The target is a DUF427 domain-containing protein.

Target sequence: MTQTGEKLTIRDARTGRTIAEARADQYQKVEGNWYIDPAAVEQRVLKTTAHEYRCPYKGRCFYVDFEDGGDRTERVAWIYDDPKPGWEHIKGQYGFYAGETAAKFGKTREDARP

Starting antibody Fv, with VH and VL each numbered sequentially: VH: EVQLVESGGGLVQPGKSLKLSCEASGFDLSEYIMHWVRQAPGRGLESVAYITGTGGLTKYADAVKGRFTVSRDNAKNLLFLQMNILKSEDTAMYYCARFSEHSAYWGQGTMVTVSS VL: DIQMTQSPSSLPASLGDRVTINCQASQDVSGRVNWYQQKPGKAPKLLIYYASNLADGVPSRFSGSGSGRDSSFTISSLESEDIGSYYCQQNYDAPLTFGPGTKLEIK

Predicted structure:
């Protein structure tokens, strides 16, 4: 379980390249997943796509791919640009799988924390 | 590892109150939307209420609106359903549940019987 | 709230049969339907999510499909352990409403 208040580092699972490096005040955990402020995300290696997912509570999100040179990993993240009422706190943050779910899907991994 | 255990059911008379509890283990309750779902004997599943992780948003089925209140104590990993002004049609097995896009976790349920 | 209907309500079948259960929503749900199996005295168990994906540990004889308002659930070759009730649940817009159920019985 990720401890609140510690640095969170997210990496592309295929290349090990850093996607996000967030202080405790730049991320939150919602529905078992990380939501990270854009300021803590390496946006130069991310491409928001037209591929949608609709959450019955939060609304529509778009998947985000990792792209760096010739390396590409699909659906490493997602973003809610216009979440439903009651979910404004995640607007514009990048969502990432956490913990065992991240390991299961194999798109990203997070650095170990004490 | 994820476990949900309901408690607090029993036999009650119409018009009385009962409070159900759901103890969560294996996950941090405060991170998840939680649901109460009921099933009358021999009948189908019916959504009763849900509550967001912080408790800032709650929703209720029309049949229980104004009589039931869902709440949570995230520090203790507990979910509650306060049931007031019980009616015979509230007789059901009550489940707490956590639904996600690719998984669902249910407790084993607690039986509420409302009878004179 | 999105209302769900389900047919048939009761389905007697023989071992080895292919069985199909249908579910319809009161509005377009883009086929976003989950399917649950419930054995007597037990909590429901998720079999299919997002119309057609098998949940972890679910045998490949179970399948689902859906688009728009309509979805279906199929058991390709019925086995004795498949006795129970089956429910669809839309996962498009909260609250996540259920169909009325189909009771599957072995003849």
């Amino acid at each position: 379980m990720t401890q609140t208040g510690e640095k969170l580092t997210i990496r592309d699972a295929r290349t090990g390249r850093t996607i996000a490096e967030a202080r405790a005040d730049q991320y939150q955990k919602v529905e078992g997943n990380w939501y990270i402020d854009p300021a803590a995300v390496e946006q130069r290696v991310l491409k928001t796509t037209a591929h949608e997912y609709r959450c019955p509570y939060k609304g529509r999100c778009f998947y985000v791919d990792f792209e760096d040179g010739g390396d590409r990993t699909e659906r490493v993240a997602w973003i809610y640009d216009d979440p439903k009422p009651g979910w404004e706190h995640i607007k514009g943050q990048y969502g990432f799988y956490a913990g065992e779910t991240a390991a299961k899907f194999g798109k990203t991994r997070e650095d170990a924390r004490p | 590892e994820v476990q949900l255990v309901e408690s607090g059911g029993g036999l009650v008379q119409p018009g009385k109150s009962l409070k159900l509890s759901c103890e969560a283990s294996g996950f941090d309750l405060s991170e998840y939307i939680m649901h109460w779902v009921r099933q009358a004997p021999g009948r189908g599943l019916e959504s009763v209420a849900y509550i967001t992780g912080t408790g800032g948003l709650t929703k209720y089925a029309d049949a229980v609106k104004g009589r039931f209140t869902v709440s949570r104590d995230n520090a203790k990993n507990l979910l509650f359903l306060q049931m007031n002004i019980l009616k015979s049609e509230d007789t059901a097995m009550y489940y707490c549940a956590r639904f996600s896009e690719h998984s669902a976790y249910w407790g084993q349920g607690t039986m509420v019987t409302v009878s004179s | 709230d999105i209302q769900m209907t389900q047919s048939p309500s009761s389905l007697p079948a023989s071992l080895g049969d292919r069985v199909t259960i249908n579910c319809q929503a009161s509005q377009d749900v883009s086929g976003r339907v989950n399917w649950y199996q419930q054995k007597p005295g037990k909590a429901p168990k998720l079999l299919i999510y997002y119309a057609s994906n098998l949940a972890d540990g679910v045998p490949s004889r179970f399948s689902g499909s859906g688009s728009g308002r309509d979805s279906s659930f199929t058991i390709s070759s019925l086995e004795s352990e498949d006795i129970g009730s089956y429910y669809c649940q839309q996962n498009y817009d909260a609250p996540l409403t259920f169909g009325p159920g189909t009771k599957l019985e072995i003849k």

All structures and effects on binding described here are computational predictions, not measurements.

## Mutant 1: VH Y50A

For VH Y50A, in CDR-H2, the predicted binding outlook is neutral. Alanine still touches target Y57, as the tyrosine did. Hydrogen bonds shift elsewhere: VH H35 loses its bond to target Y57, VH E101 gains one to target Y97, and VL Y50 replaces VL R32 in bonding to the backbone of target R54. These exchanges may offset one another. The starting design is retained.

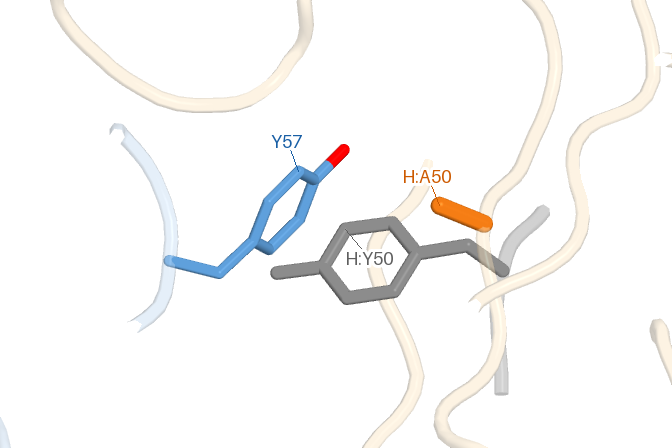
VH Y50A beside target Y57, with the old side chain gray, the new one orange and the target blue. Here and below, any dashes link polar atoms that lie close in one sampled model; some don't hold up in repeat predictions, and the text doesn't count them.

## Mutant 2: VH H102F

With VH H102F, in CDR-H3, predicted binding strength is higher than for the best design so far. Histidine rests against target F105, whereas phenylalanine also reaches target T101 and K104. The larger, nonpolar ring probably covers this helical patch better, since threonine's methyl group and lysine's carbon chain both offer hydrophobic surface. The edit is carried forward.

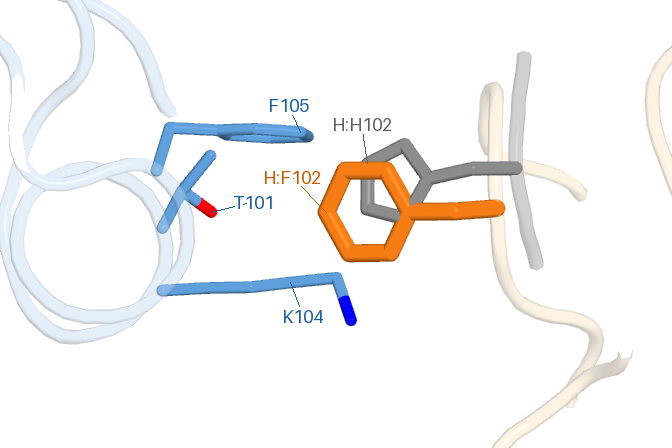
VH H102F with target T101, K104 and F105.

## Mutant 3: VH E101F

The neighboring edit, VH E101F, moves predicted affinity up from the best design so far. Glutamate only grazes target Y53 and Y97, while phenylalanine settles against target Y53 and F105. These aromatic surroundings likely suit a ring better than a carboxylate, which is costly to withdraw from water. This edit joins VH H102F.

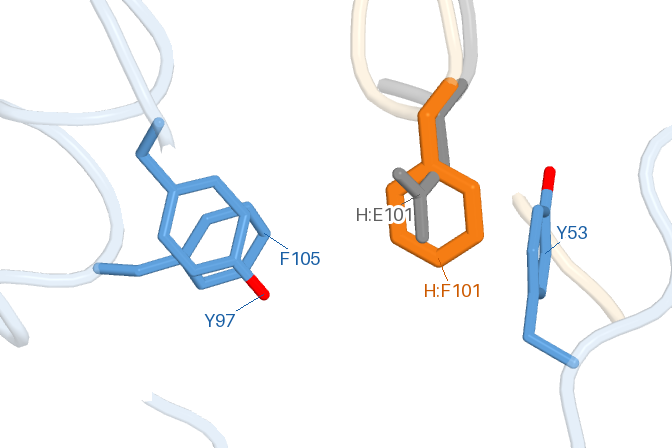
VH E101F with target Y53, Y97 and F105.

## Mutant 4: VL A94V

VL A94V, in CDR-L3, amounts to a neutral change in predicted binding. Alanine touches target Y57 and shares a backbone-to-backbone hydrogen bond with target P56. Valine touches both loop residues, but that bond disappears, as does the contact between VL L96 and target Y57. The added bulk seems to trade one interaction for another, and alanine stays.

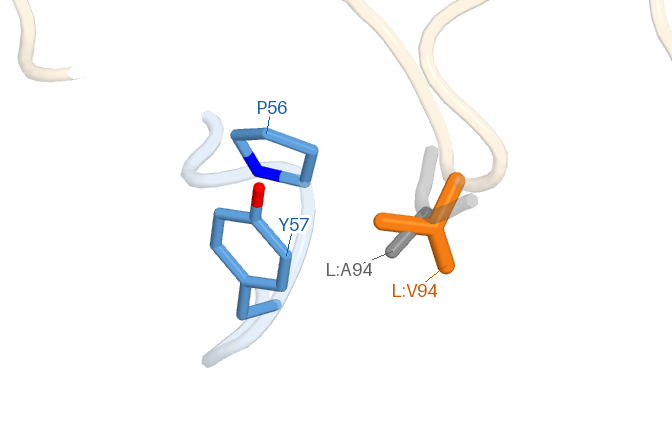
VL A94V with target P56 and Y57.

## Mutant 5: VH G55R

For VH G55R, in CDR-H2, computed affinity is on par with the best design so far. Glycine has no lasting contact with the target. Arginine reaches target H89, and VH L57 now meets target G86. Such peripheral contacts may be too modest to repay the cost of restraining a long, flexible side chain. The edit is not kept.

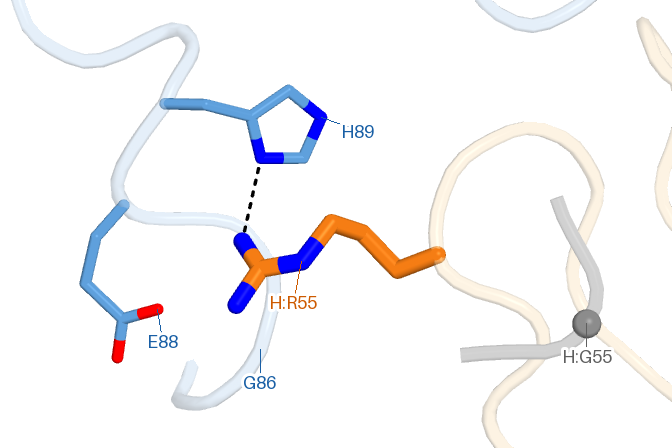
VH G55R with target G86, E88 and H89, the old binder overlaid on the new pose.

## Mutant 6: VH F102M

VH F102M, in CDR-H3, gives a predicted loss of affinity. In the best design so far, phenylalanine lies across target E100, T101, K104 and F105, of which methionine retains only K104 and F105. Together with the histidine result, this suggests that the site prefers a broad nonpolar ring to either a flexible chain or a smaller polar ring. Phenylalanine remains.

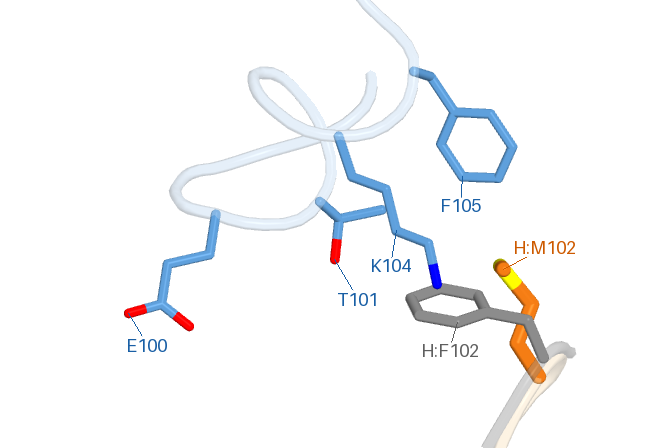
VH F102M with target E100, T101, K104 and F105.

## Mutant 7: VH R98E

For VH R98E, at the base of CDR-H3, the predicted binding outlook is negative. Arginine forms a salt bridge with target E100, while glutamate finds no stable partner and may be repelled. Also lost are the contacts of VH Y32 with target G32 and VH F102 with target T101, and the salt bridge from VL D56 to target K104. The charge reversal appears to unsettle the wider interface, and it is discarded.

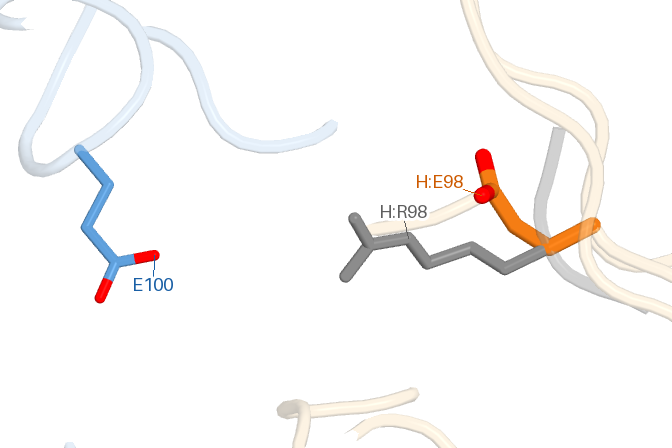
VH R98E with target E100.

## Mutant 8: VL D56S

With VL D56S, in CDR-L2, modelled binding strength is level with the best design so far. Aspartate pairs with target K104, whereas serine makes no persistent target contact. This salt bridge seems to contribute little, perhaps because water solvates the separated charges about as well. The design keeps aspartate.

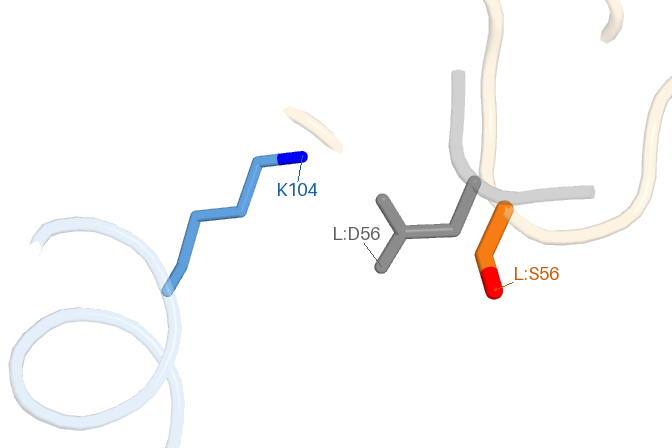
VL D56S with target K104.

## Mutant 9: VH T54K

VH T54K, in CDR-H2, raises predicted affinity above that of the best design so far. Neither threonine nor lysine touches the target consistently, so the contacts do not explain the result. A longer-range electrostatic effect or a change in loop behavior is possible, though both are conjecture. The edit is carried forward alongside VH E101F+H102F.

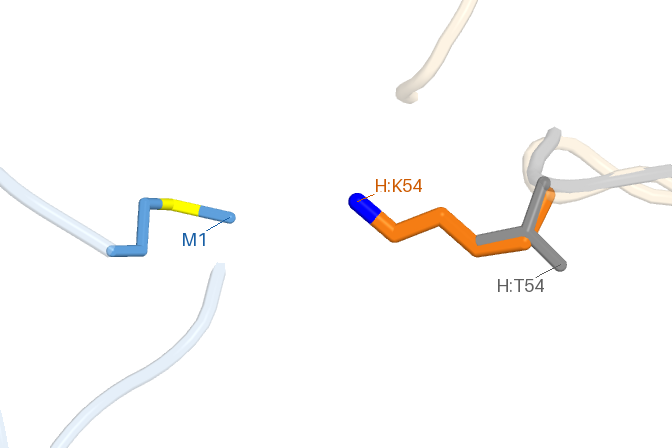
VH T54K with target M1.

## Mutant 10: VH E31Q

VH E31Q, in CDR-H1, is predicted to be a neutral change. Glutamine gives up the salt bridge to target K29 but still lies against that residue, and the backbone-to-backbone hydrogen bond with target E31 survives. Because the two side chains are similar in shape, the comparison suggests that the charge is dispensable here. Glutamate is retained.

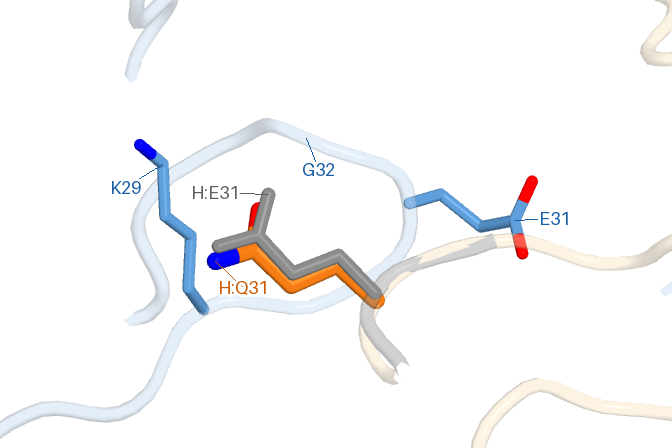
VH E31Q with target K29, E31 and G32.

## Mutant 11: VH R98H

With VH R98H, in CDR-H3, computed affinity declines relative to the best design so far. Histidine, shorter and mostly uncharged at neutral pH, loses the salt bridge to target E100 and forms no lasting contact in its place. Both replacements at this position break that bridge and fare worse, which points to a need for arginine's reach and positive charge. Arginine stays.

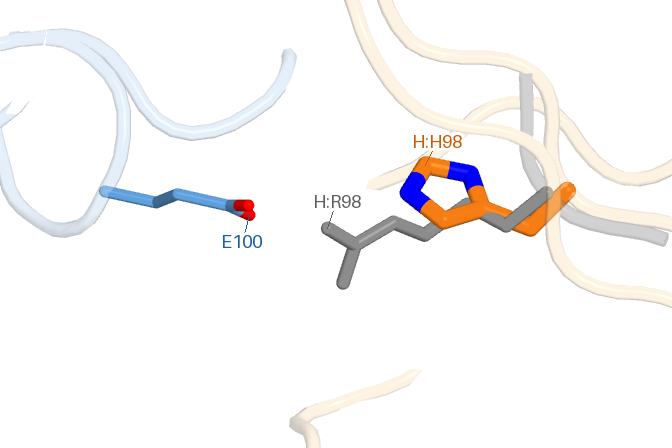
VH R98H with target E100.

## Mutant 12: VL R32L

VL R32L, in CDR-L1, leaves predicted affinity about equal to that of the best design so far. Arginine donates a hydrogen bond to the backbone of target R54. Leucine simply leans against that strand residue, while VL Y50 takes up a hydrogen bond to its backbone. This handover may compensate for the missing arginine. The edit is not adopted.

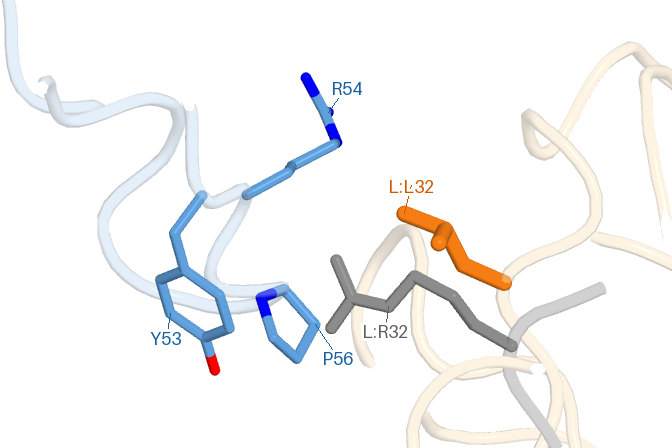
VL R32L with target Y53, R54 and P56.

## Mutant 13: VL N91S

For VL N91S, in CDR-L3, the expected effect on binding is neutral. Asparagine and serine each only brush target P56. Exchanging small polar side chains at so slight a contact probably leaves little to gain or lose. The best design so far is unchanged.

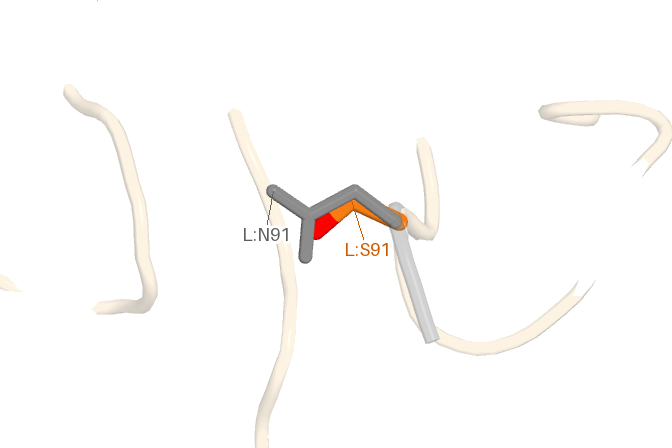
VL N91S, with no target residue near enough to be drawn.

## Mutant 14: VH I33F

With VH I33F, in CDR-H1, predicted binding strength is lower than for the best design so far. Both side chains contact target E31, Y57 and W87, but the backbone hydrogen bond from this position to target E31 is lost, along with the bond from VH Y105 to target E100. In return, VH E31 gains a backbone-to-backbone bond with target G32, and VH L57 meets target W87. The bulkier ring may push the partners into a poorer fit. Isoleucine is kept.

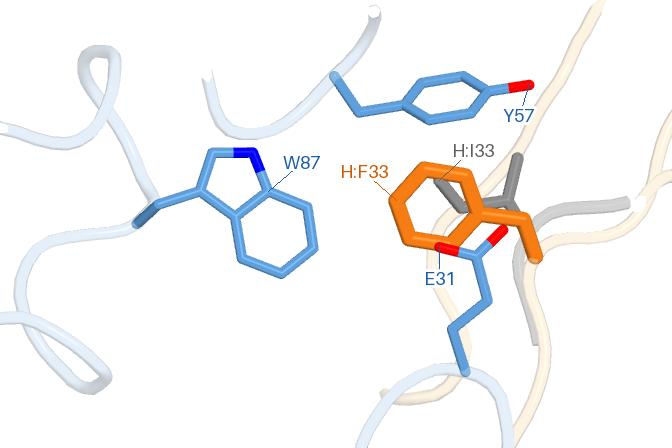
VH I33F with target E31, Y57 and W87.

## Mutant 15: VL Y50M

VL Y50M, in CDR-L2, leaves predicted affinity flat. Tyrosine sits against target Y53, which methionine only skims. The contact seems expendable, possibly because VH F101 also covers that target ring. The edit is not carried forward.

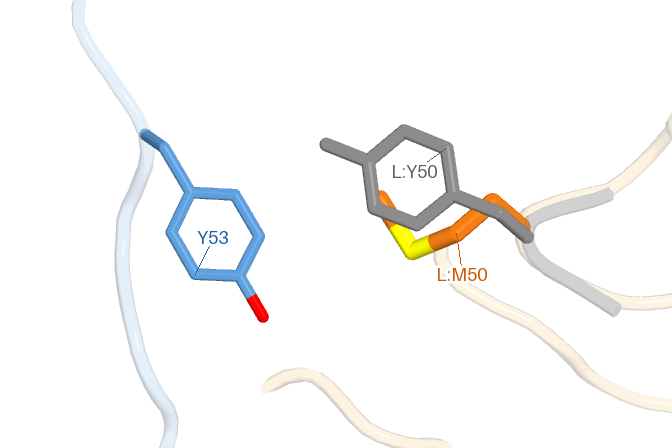
VL Y50M with target Y53.

## The resulting design

The best design overall carries VH T54K+E101F+H102F, with VL unchanged, and is predicted to bind far better than the starting design.

Final sequence: VH: EVQLVESGGGLVQPGKSLKLSCEASGFDLSEYIMHWVRQAPGRGLESVAYITGKGGLTKYADAVKGRFTVSRDNAKNLLFLQMNILKSEDTAMYYCARFSFFSAYWGQGTMVTVSS VL: DIQMTQSPSSLPASLGDRVTINCQASQDVSGRVNWYQQKPGKAPKLLIYYASNLADGVPSRFSGSGSGRDSSFTISSLESEDIGSYYCQQNYDAPLTFGPGTKLEIK

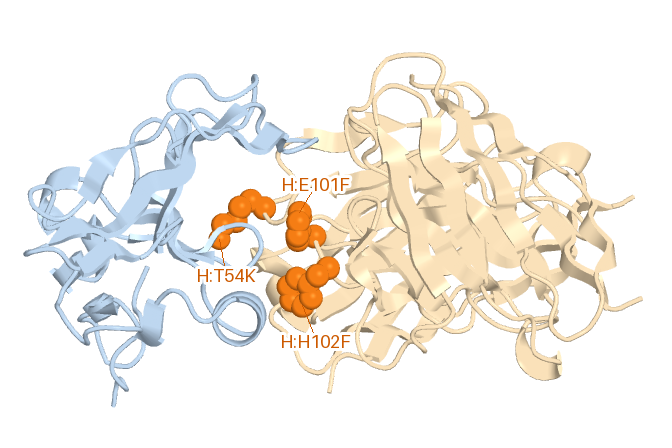
The whole final complex, with the target pale blue, the binder pale orange and the side chains that differ from the start as orange spheres.

## What this target wants from a binder

The predictions favor nonpolar aromatic side chains in CDR-H3. VH F101 meets target Y53 and F105, and VH F102 covers the helical patch of target E100, T101, K104 and F105. Beside them, a long, positive side chain is preferred at VH 98, where arginine pairs with target E100. Lysine is also favored over threonine at VH 54, for reasons the contacts do not reveal.

Against the loop residues of the target, VH I33 supplies a moderately sized aliphatic side chain that fits target E31, Y57 and W87, together with a backbone hydrogen bond. CDR-L3 completes the modelled interface: VL Y92 engages target R54, VL D93 forms salt bridges with target R54 and K84, and VL A94 and L96 lie against target P56 and Y57. Of these VL residues, only A94 is tested, and it accepts valine.

Single edits at VH 31, 50 and 55 and at VL 32, 50, 56 and 91 also make little predicted difference, even when they remove a salt bridge to target K29 or K104. The changes to avoid, according to the predictions, are giving up the salt bridge to target E100, crowding VH 33 with a large ring, placing an acidic side chain at VH 101, and using a flexible chain or a smaller polar ring at VH 102.